Q: The target is the LytTR-type HTH domain of VV1_0503, an uncharacterized response regulator from Vibrio vulnificus.

Target sequence: IPCIGHNRIVIMATESVECAYSDISGVHVRSASQTASTQLTLKVLEEKTSLVRCHRQYLISIKAISEIKLLENGLAEIITKTGFEVPVSRRYLKLLKEMLGL

Starting design, an 86-residue minibinder: SKLSKSELRNILYNELDKFRNELNKIAEIKKAAARAIVKKLKKKGGYDEFDLEDALDETLQKIDEGAQEAVAEMHQIIQSILDAVQ

How does this design sit on the target?

A: Mostly through its second helix, where D54, D57, D64, E65 and E69 form salt bridges with target R90, R91, R56, R53 and K43, respectively. Binder Q61 and Q68 add hydrogen bonds, while the first helix meets the loop at target I24 and S25. All structures and outcomes here are computed predictions, untested by experiment. Each variant is made from, and compared with, the best design so far, and only improvements are carried forward.

Q: What happens with D17H, N24V and R35W?

A: The variant scores below the start. V24 rests against target I24 but cannot make asparagine's hydrogen bond to that backbone, a possible cost. W35 removes a positive charge near target R56, but neither it nor H17 finds a lasting contact.

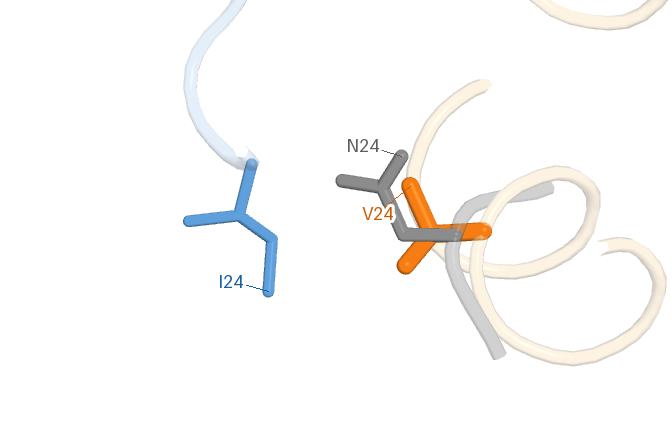
N24V beside target I24, with the old side chain gray, the new one orange and target residues blue. These views use one predicted model apiece and draw its polar contacts as dashes; a bond that most other predictions lack is treated as absent in the text.

Q: And Y13H, R35Q and E69Y?

A: Together they are predicted to be deleterious. Y69 gives up the salt bridge to target K43 and only grazes target T41, which may be a poor trade. H13 and Q35 make no consistent contact.

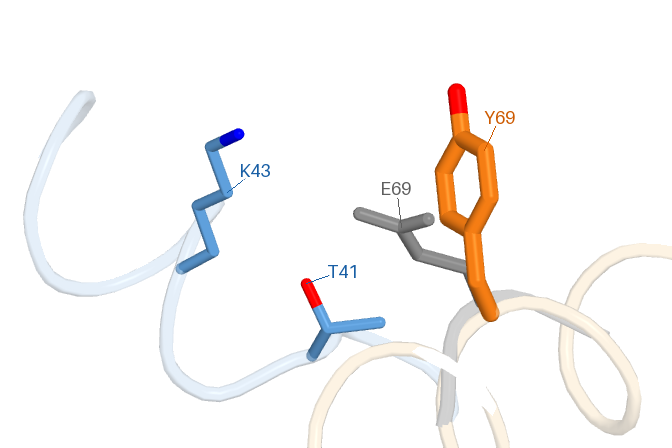
E69Y with target T41 and K43.

Q: What about R9Y, D17F, D54E and E58Y?

A: A large predicted loss. The binder can no longer be placed reliably, so its new contacts are unknown. D54 paired with target R90, and both D54 and E58 lay against target R91, so larger side chains may fit poorly there.

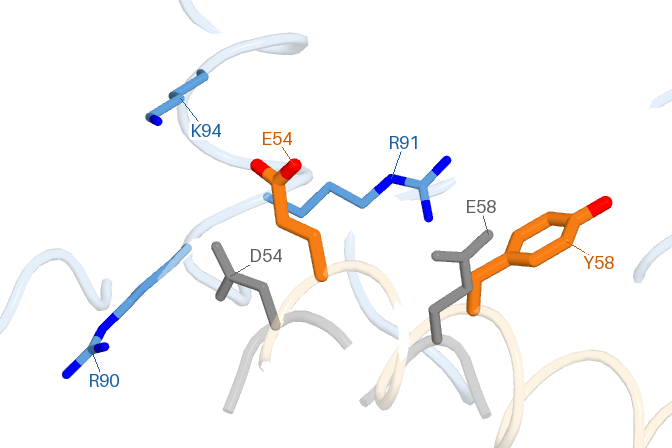
D54E and E58Y with target R90, R91 and K94.

Q: How do D17H, N24M and H75T fare?

A: They are computed to be unfavorable. M24 loses the hydrogen bond to target I24, the smaller T75 leaves target Q39, and H17 stays unengaged. Binder Q68 also loses much of its hold, which new hydrogen bonds from R20 and D57 apparently cannot offset.

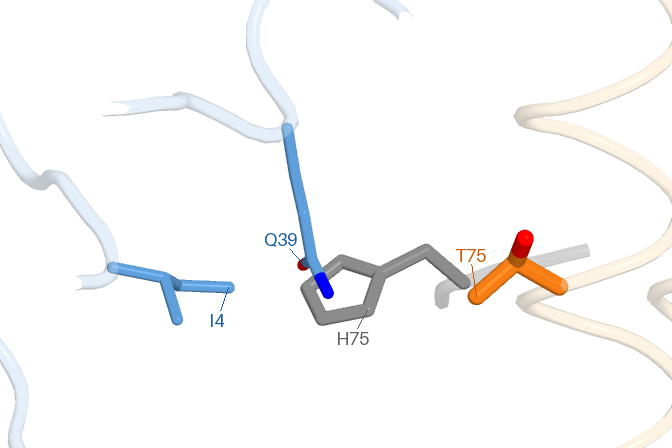
H75T with target I4 and Q39.

Q: What do K31Y, K44Q and F50Y do?

A: They are predicted to be beneficial, giving a new best design so far. Y31 removes a positive charge near target R56, plausibly easing repulsion. Y50 still lies against target R90 and adds a hydrogen bond through its own backbone, while Q44 is off the interface. No single change can be credited.

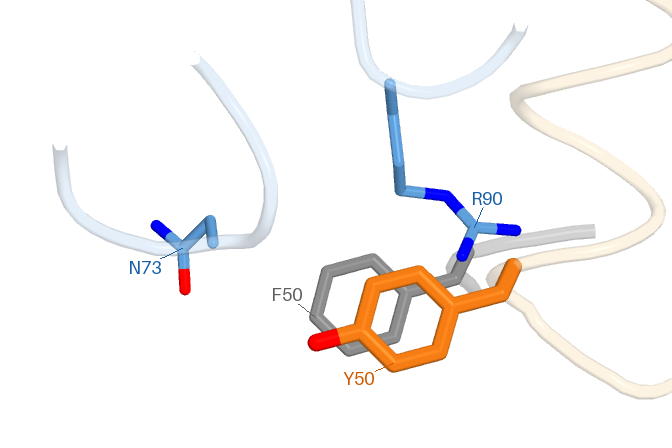
F50Y with target N73 and R90.

Q: And R9L, N10Y and L60Q?

A: This variant scores below the best design so far. L9 and Y10 gain contacts at the target's N-terminus, yet more contact is not enough. Q60 still touches target R56, though leucine may better suit that arginine's hydrocarbon stem.

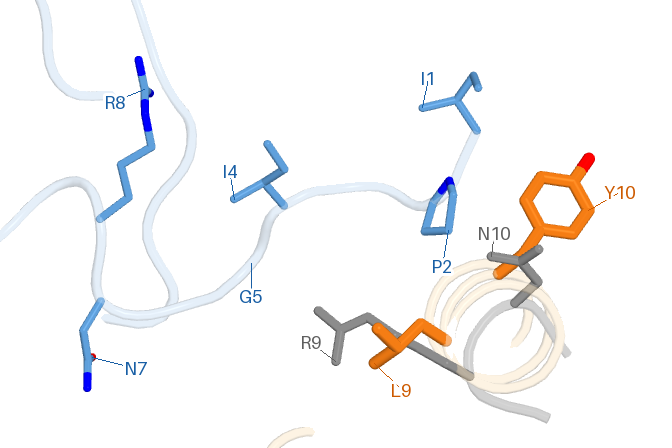
N10Y and R9L with target I1, P2 and nearby residues.

Q: What about K25E, Y31K, Y50E and Q61E?

A: They are predicted to destabilize the complex strongly. E50 gains a salt bridge to target R90, and E61 to target R53 and R91, while E25 and K31 find no partner. These contacts don't explain the loss, though stripping water from a charge at position 61 could cost more than pairing repays.

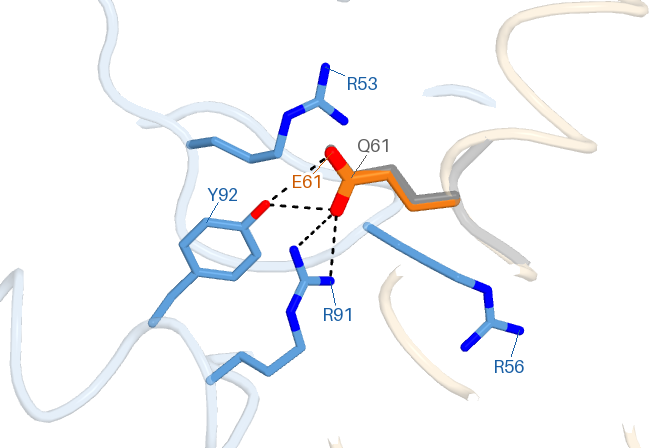
Q61E with target R53, R56, R91 and Y92.

Q: How do L16Q, E65D and H75Y fare?

A: A slight predicted gain, so all three are kept. The amide of Q16 hydrogen-bonds to target Q39, which leucine's side chain cannot do, and may be helping. The shorter D65 retains the salt bridge to target R53, and Y75 covers target Q39 as histidine did.

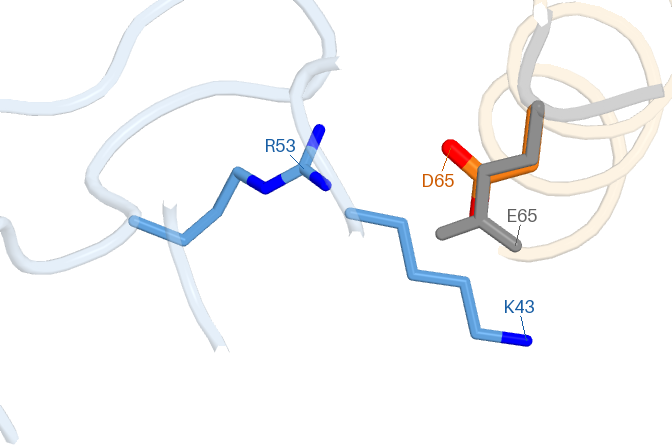
E65D with target K43 and R53.

Q: And Q16L, A67I, Q79E and S80A?

A: They are predicted to be neutral and are not kept. The hydrogen bond to target Q39 disappears, as do salt bridges to target R53 and K43, while I67, E79 and A80 remain unengaged. New contacts from binder N10 and Y13 to target N7 and H6 may compensate.

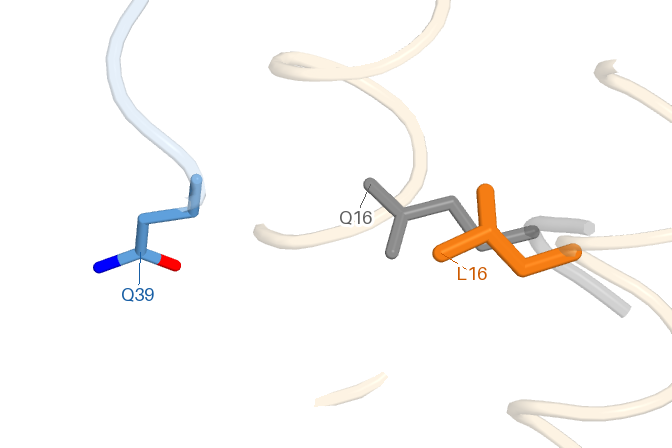
Q16L with target Q39.

Q: What comes of E49D, Y50E and D83A?

A: The variant scores about level, so the design stays unchanged. E50 adds a salt bridge to target R90, but binder E69 loses its own to target K43, perhaps cancelling any benefit. Positions 49 and 83 remain outside the interface.

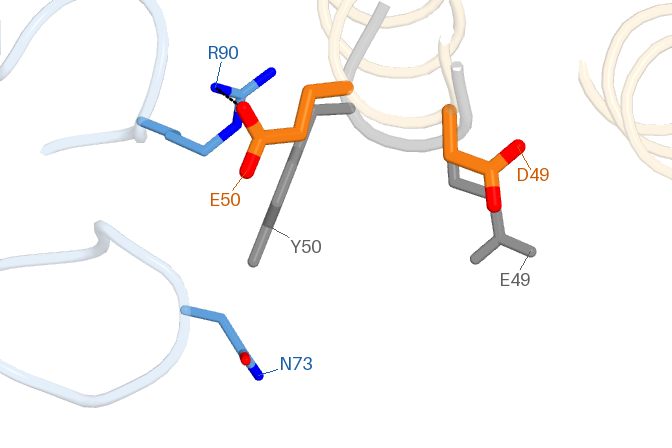
Y50E and E49D with target N73 and R90.

Q: What about Q16T, N24F and Q61Y?

A: They are computed to be highly unfavorable, and no reliable binding arrangement emerges. All three original amides made hydrogen bonds: Q16 to target Q39, N24 to target I24, and Q61 to target R91 and Y92. Bulky rings may be unable to reproduce that geometry.

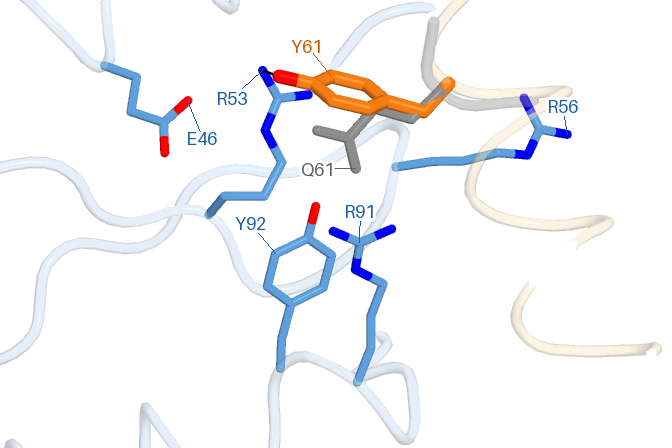
Q61Y with target E46, R53, R56, R91 and Y92.

Q: And I29V, A33K, I37L and K39A?

A: They are predicted to stabilize the complex, and this becomes the best design so far. None of these first-helix positions steadily touches the target before or after, and binder Y50 loses its backbone hydrogen bond. Contacts therefore don't explain the gain; an effect on the binder's own fold is possible.

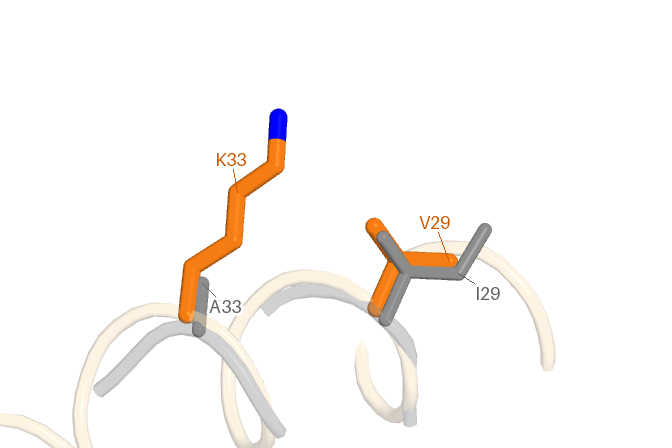
I29V and A33K, with no target residue close enough to draw.

Q: What do K42M, D48S, D65E and M74F do?

A: They bring a predicted loss. E65 pairs with target R53 just as aspartate did, and the other three lie outside the interface. Binder N24 loses its packing against target I24, but the cause of the decline is unclear.

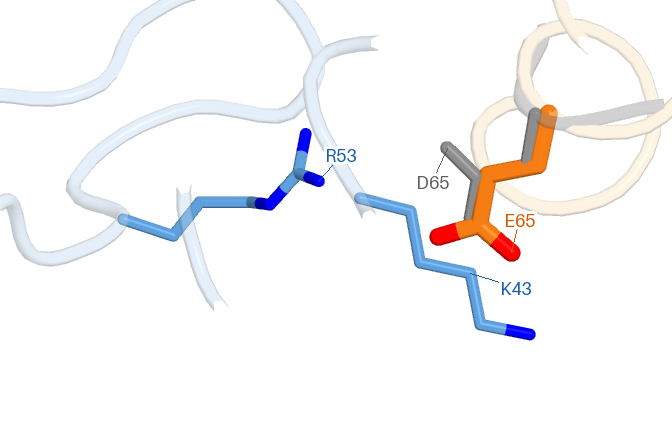
D65E with target K43 and R53.

Q: How do Q16Y, Y50E and E58W fare?

A: The combination is predicted to be deleterious. Y16 trades the hydrogen bond with target Q39 for packing against target H6, E50 pairs with target R90, and W58 stays on target R91. Binder R20 and Q61 lose contact with target G26 and R53, respectively, suggesting the rings shift the fit.

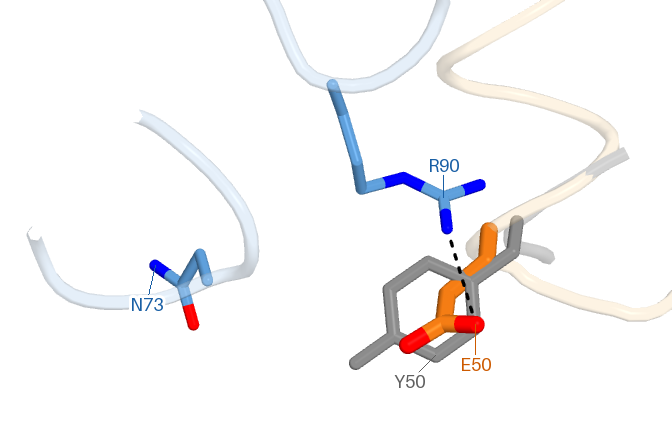
Y50E with target N73 and R90.

Q: And Y50E, D57E and Y75R?

A: This variant scores far below the best design so far. E50 again pairs with target R90, but the longer E57 loses the salt bridge to target R91 while reaching target R56 and S89. R75 hydrogen-bonds to target Q39 in place of binder Q16 and leaves the hydrophobic target I4. Either rearrangement could be costly.

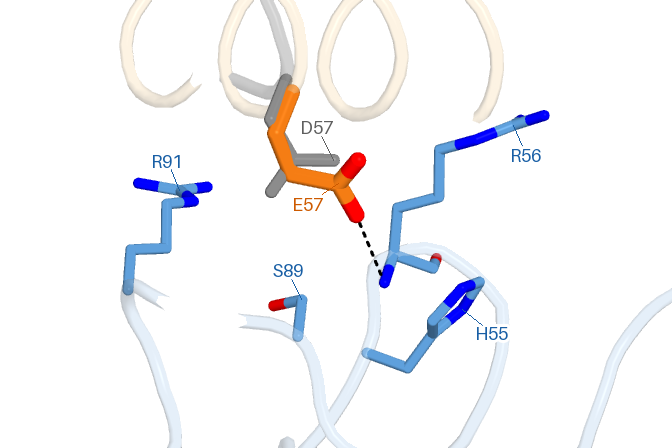
D57E with target H55, R56, S89 and R91.

Q: What about Y31V, Y50Q, D54Y and D64E?

A: They are computed to be unfavorable. E64 keeps the salt bridge to target R56, and V31 gives up only a marginal contact. Target R90, however, loses both packing from position 50 and its acidic partner at 54, a plausible source of the loss.

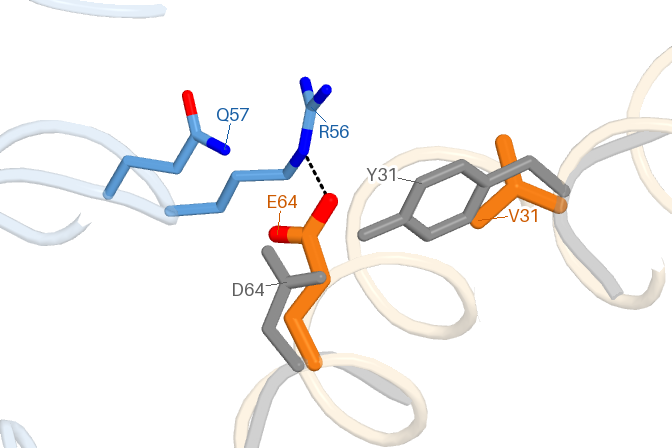
D64E and Y31V with target R56 and Q57.

Q: What happens with Q16K, Y31K, Y50G and L60E?

A: The predicted loss is large. K16 loses the hydrogen bond to target Q39, G50 hardly reaches target R90, and K31 has no partner. E60 swaps hydrophobic packing on target R56 for a salt bridge, again suggesting that extra charge pairs cannot replace a good fit.

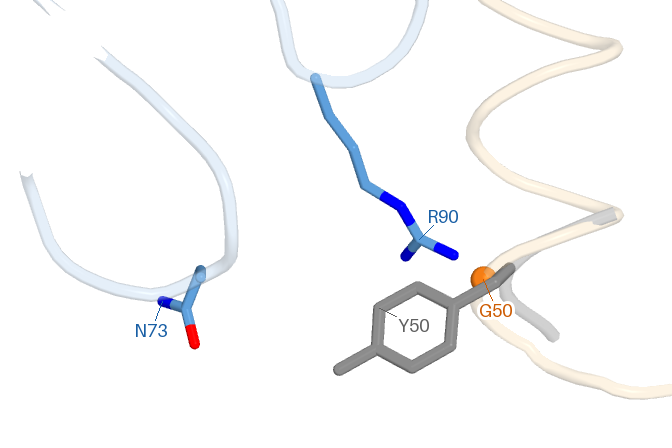
Y50G with target N73 and R90.

Q: And V29P, L37E, Y50G and Y75N?

A: They are predicted to be neutral and are not carried forward. G50 trades packing for a backbone hydrogen bond to target R90, and N75 keeps target Q39 but loses target I4. P29 and E37 stay off the target. Proline and glycine usually weaken helices, so this tolerance deserves caution.

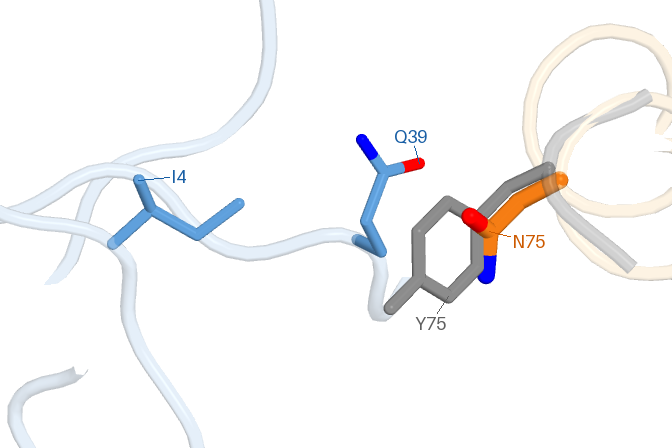
Y75N with target I4 and Q39.

Q: How do Q16L, K42M and T59I fare?

A: They probably amount to a predicted loss and are not kept. L16 only brushes target Q39, without the hydrogen bond, while M42 and I59 make no lasting contact. Binder E58 also leaves target R91. Since Q16L appeared earlier in a neutral variant, its role is uncertain.

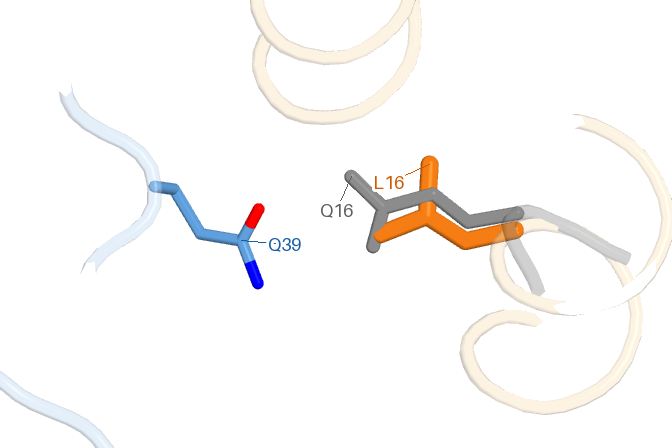
Q16L with target Q39.

Q: Which design is best overall?

A: The one carrying L16Q, I29V, K31Y, A33K, I37L, K39A, K44Q, F50Y, E65D and H75Y. It scores far above the start, and its interface is predicted with confidence.

Final sequence: SKLSKSELRNILYNEQDKFRNELNKIAEVKYAKARALVAKLKKQGGYDEYDLEDALDETLQKIDDGAQEAVAEMYQIIQSILDAVQ

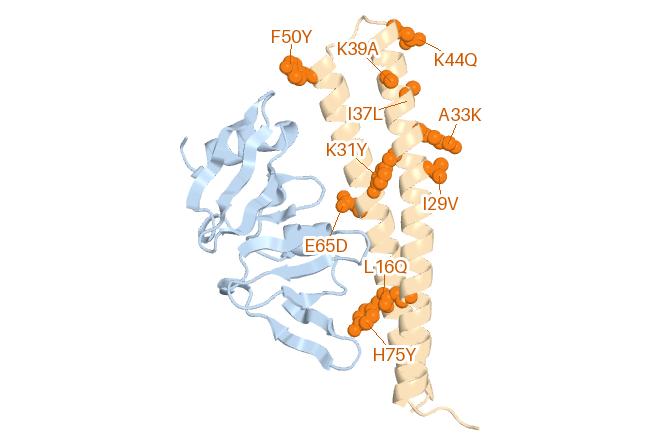
The final complex, with the target pale blue, the binder pale orange and side chains that differ from the start as orange spheres.

Q: What does this target want from a binder?

A: The predictions favor a helix that lines up acids with the target's arginines: D54 with target R90, D57 with target R91, D64 with target R56, and D65 with target R53. Among them sit uncharged residues, the hydrophobic L60 against target R56 and the amide of Q61 bonding to target R91 and Y92. Binder Q68, never varied, bonds to target S22 and the backbone of target L42.

On the first helix, they favor a small amide at 24 for the backbone of target I24, more tentatively glutamine at 16 for target Q39, and tyrosine over lysine at 31. Tyrosines at 50 and 75 cover the ends of the interface but appear replaceable.

They argue against lengthening D54 or D57, putting rings at 58 or 61, adding acids at 60 or 61, or making 24 hydrophobic. Because every change came with others, these preferences remain inferences from combinations.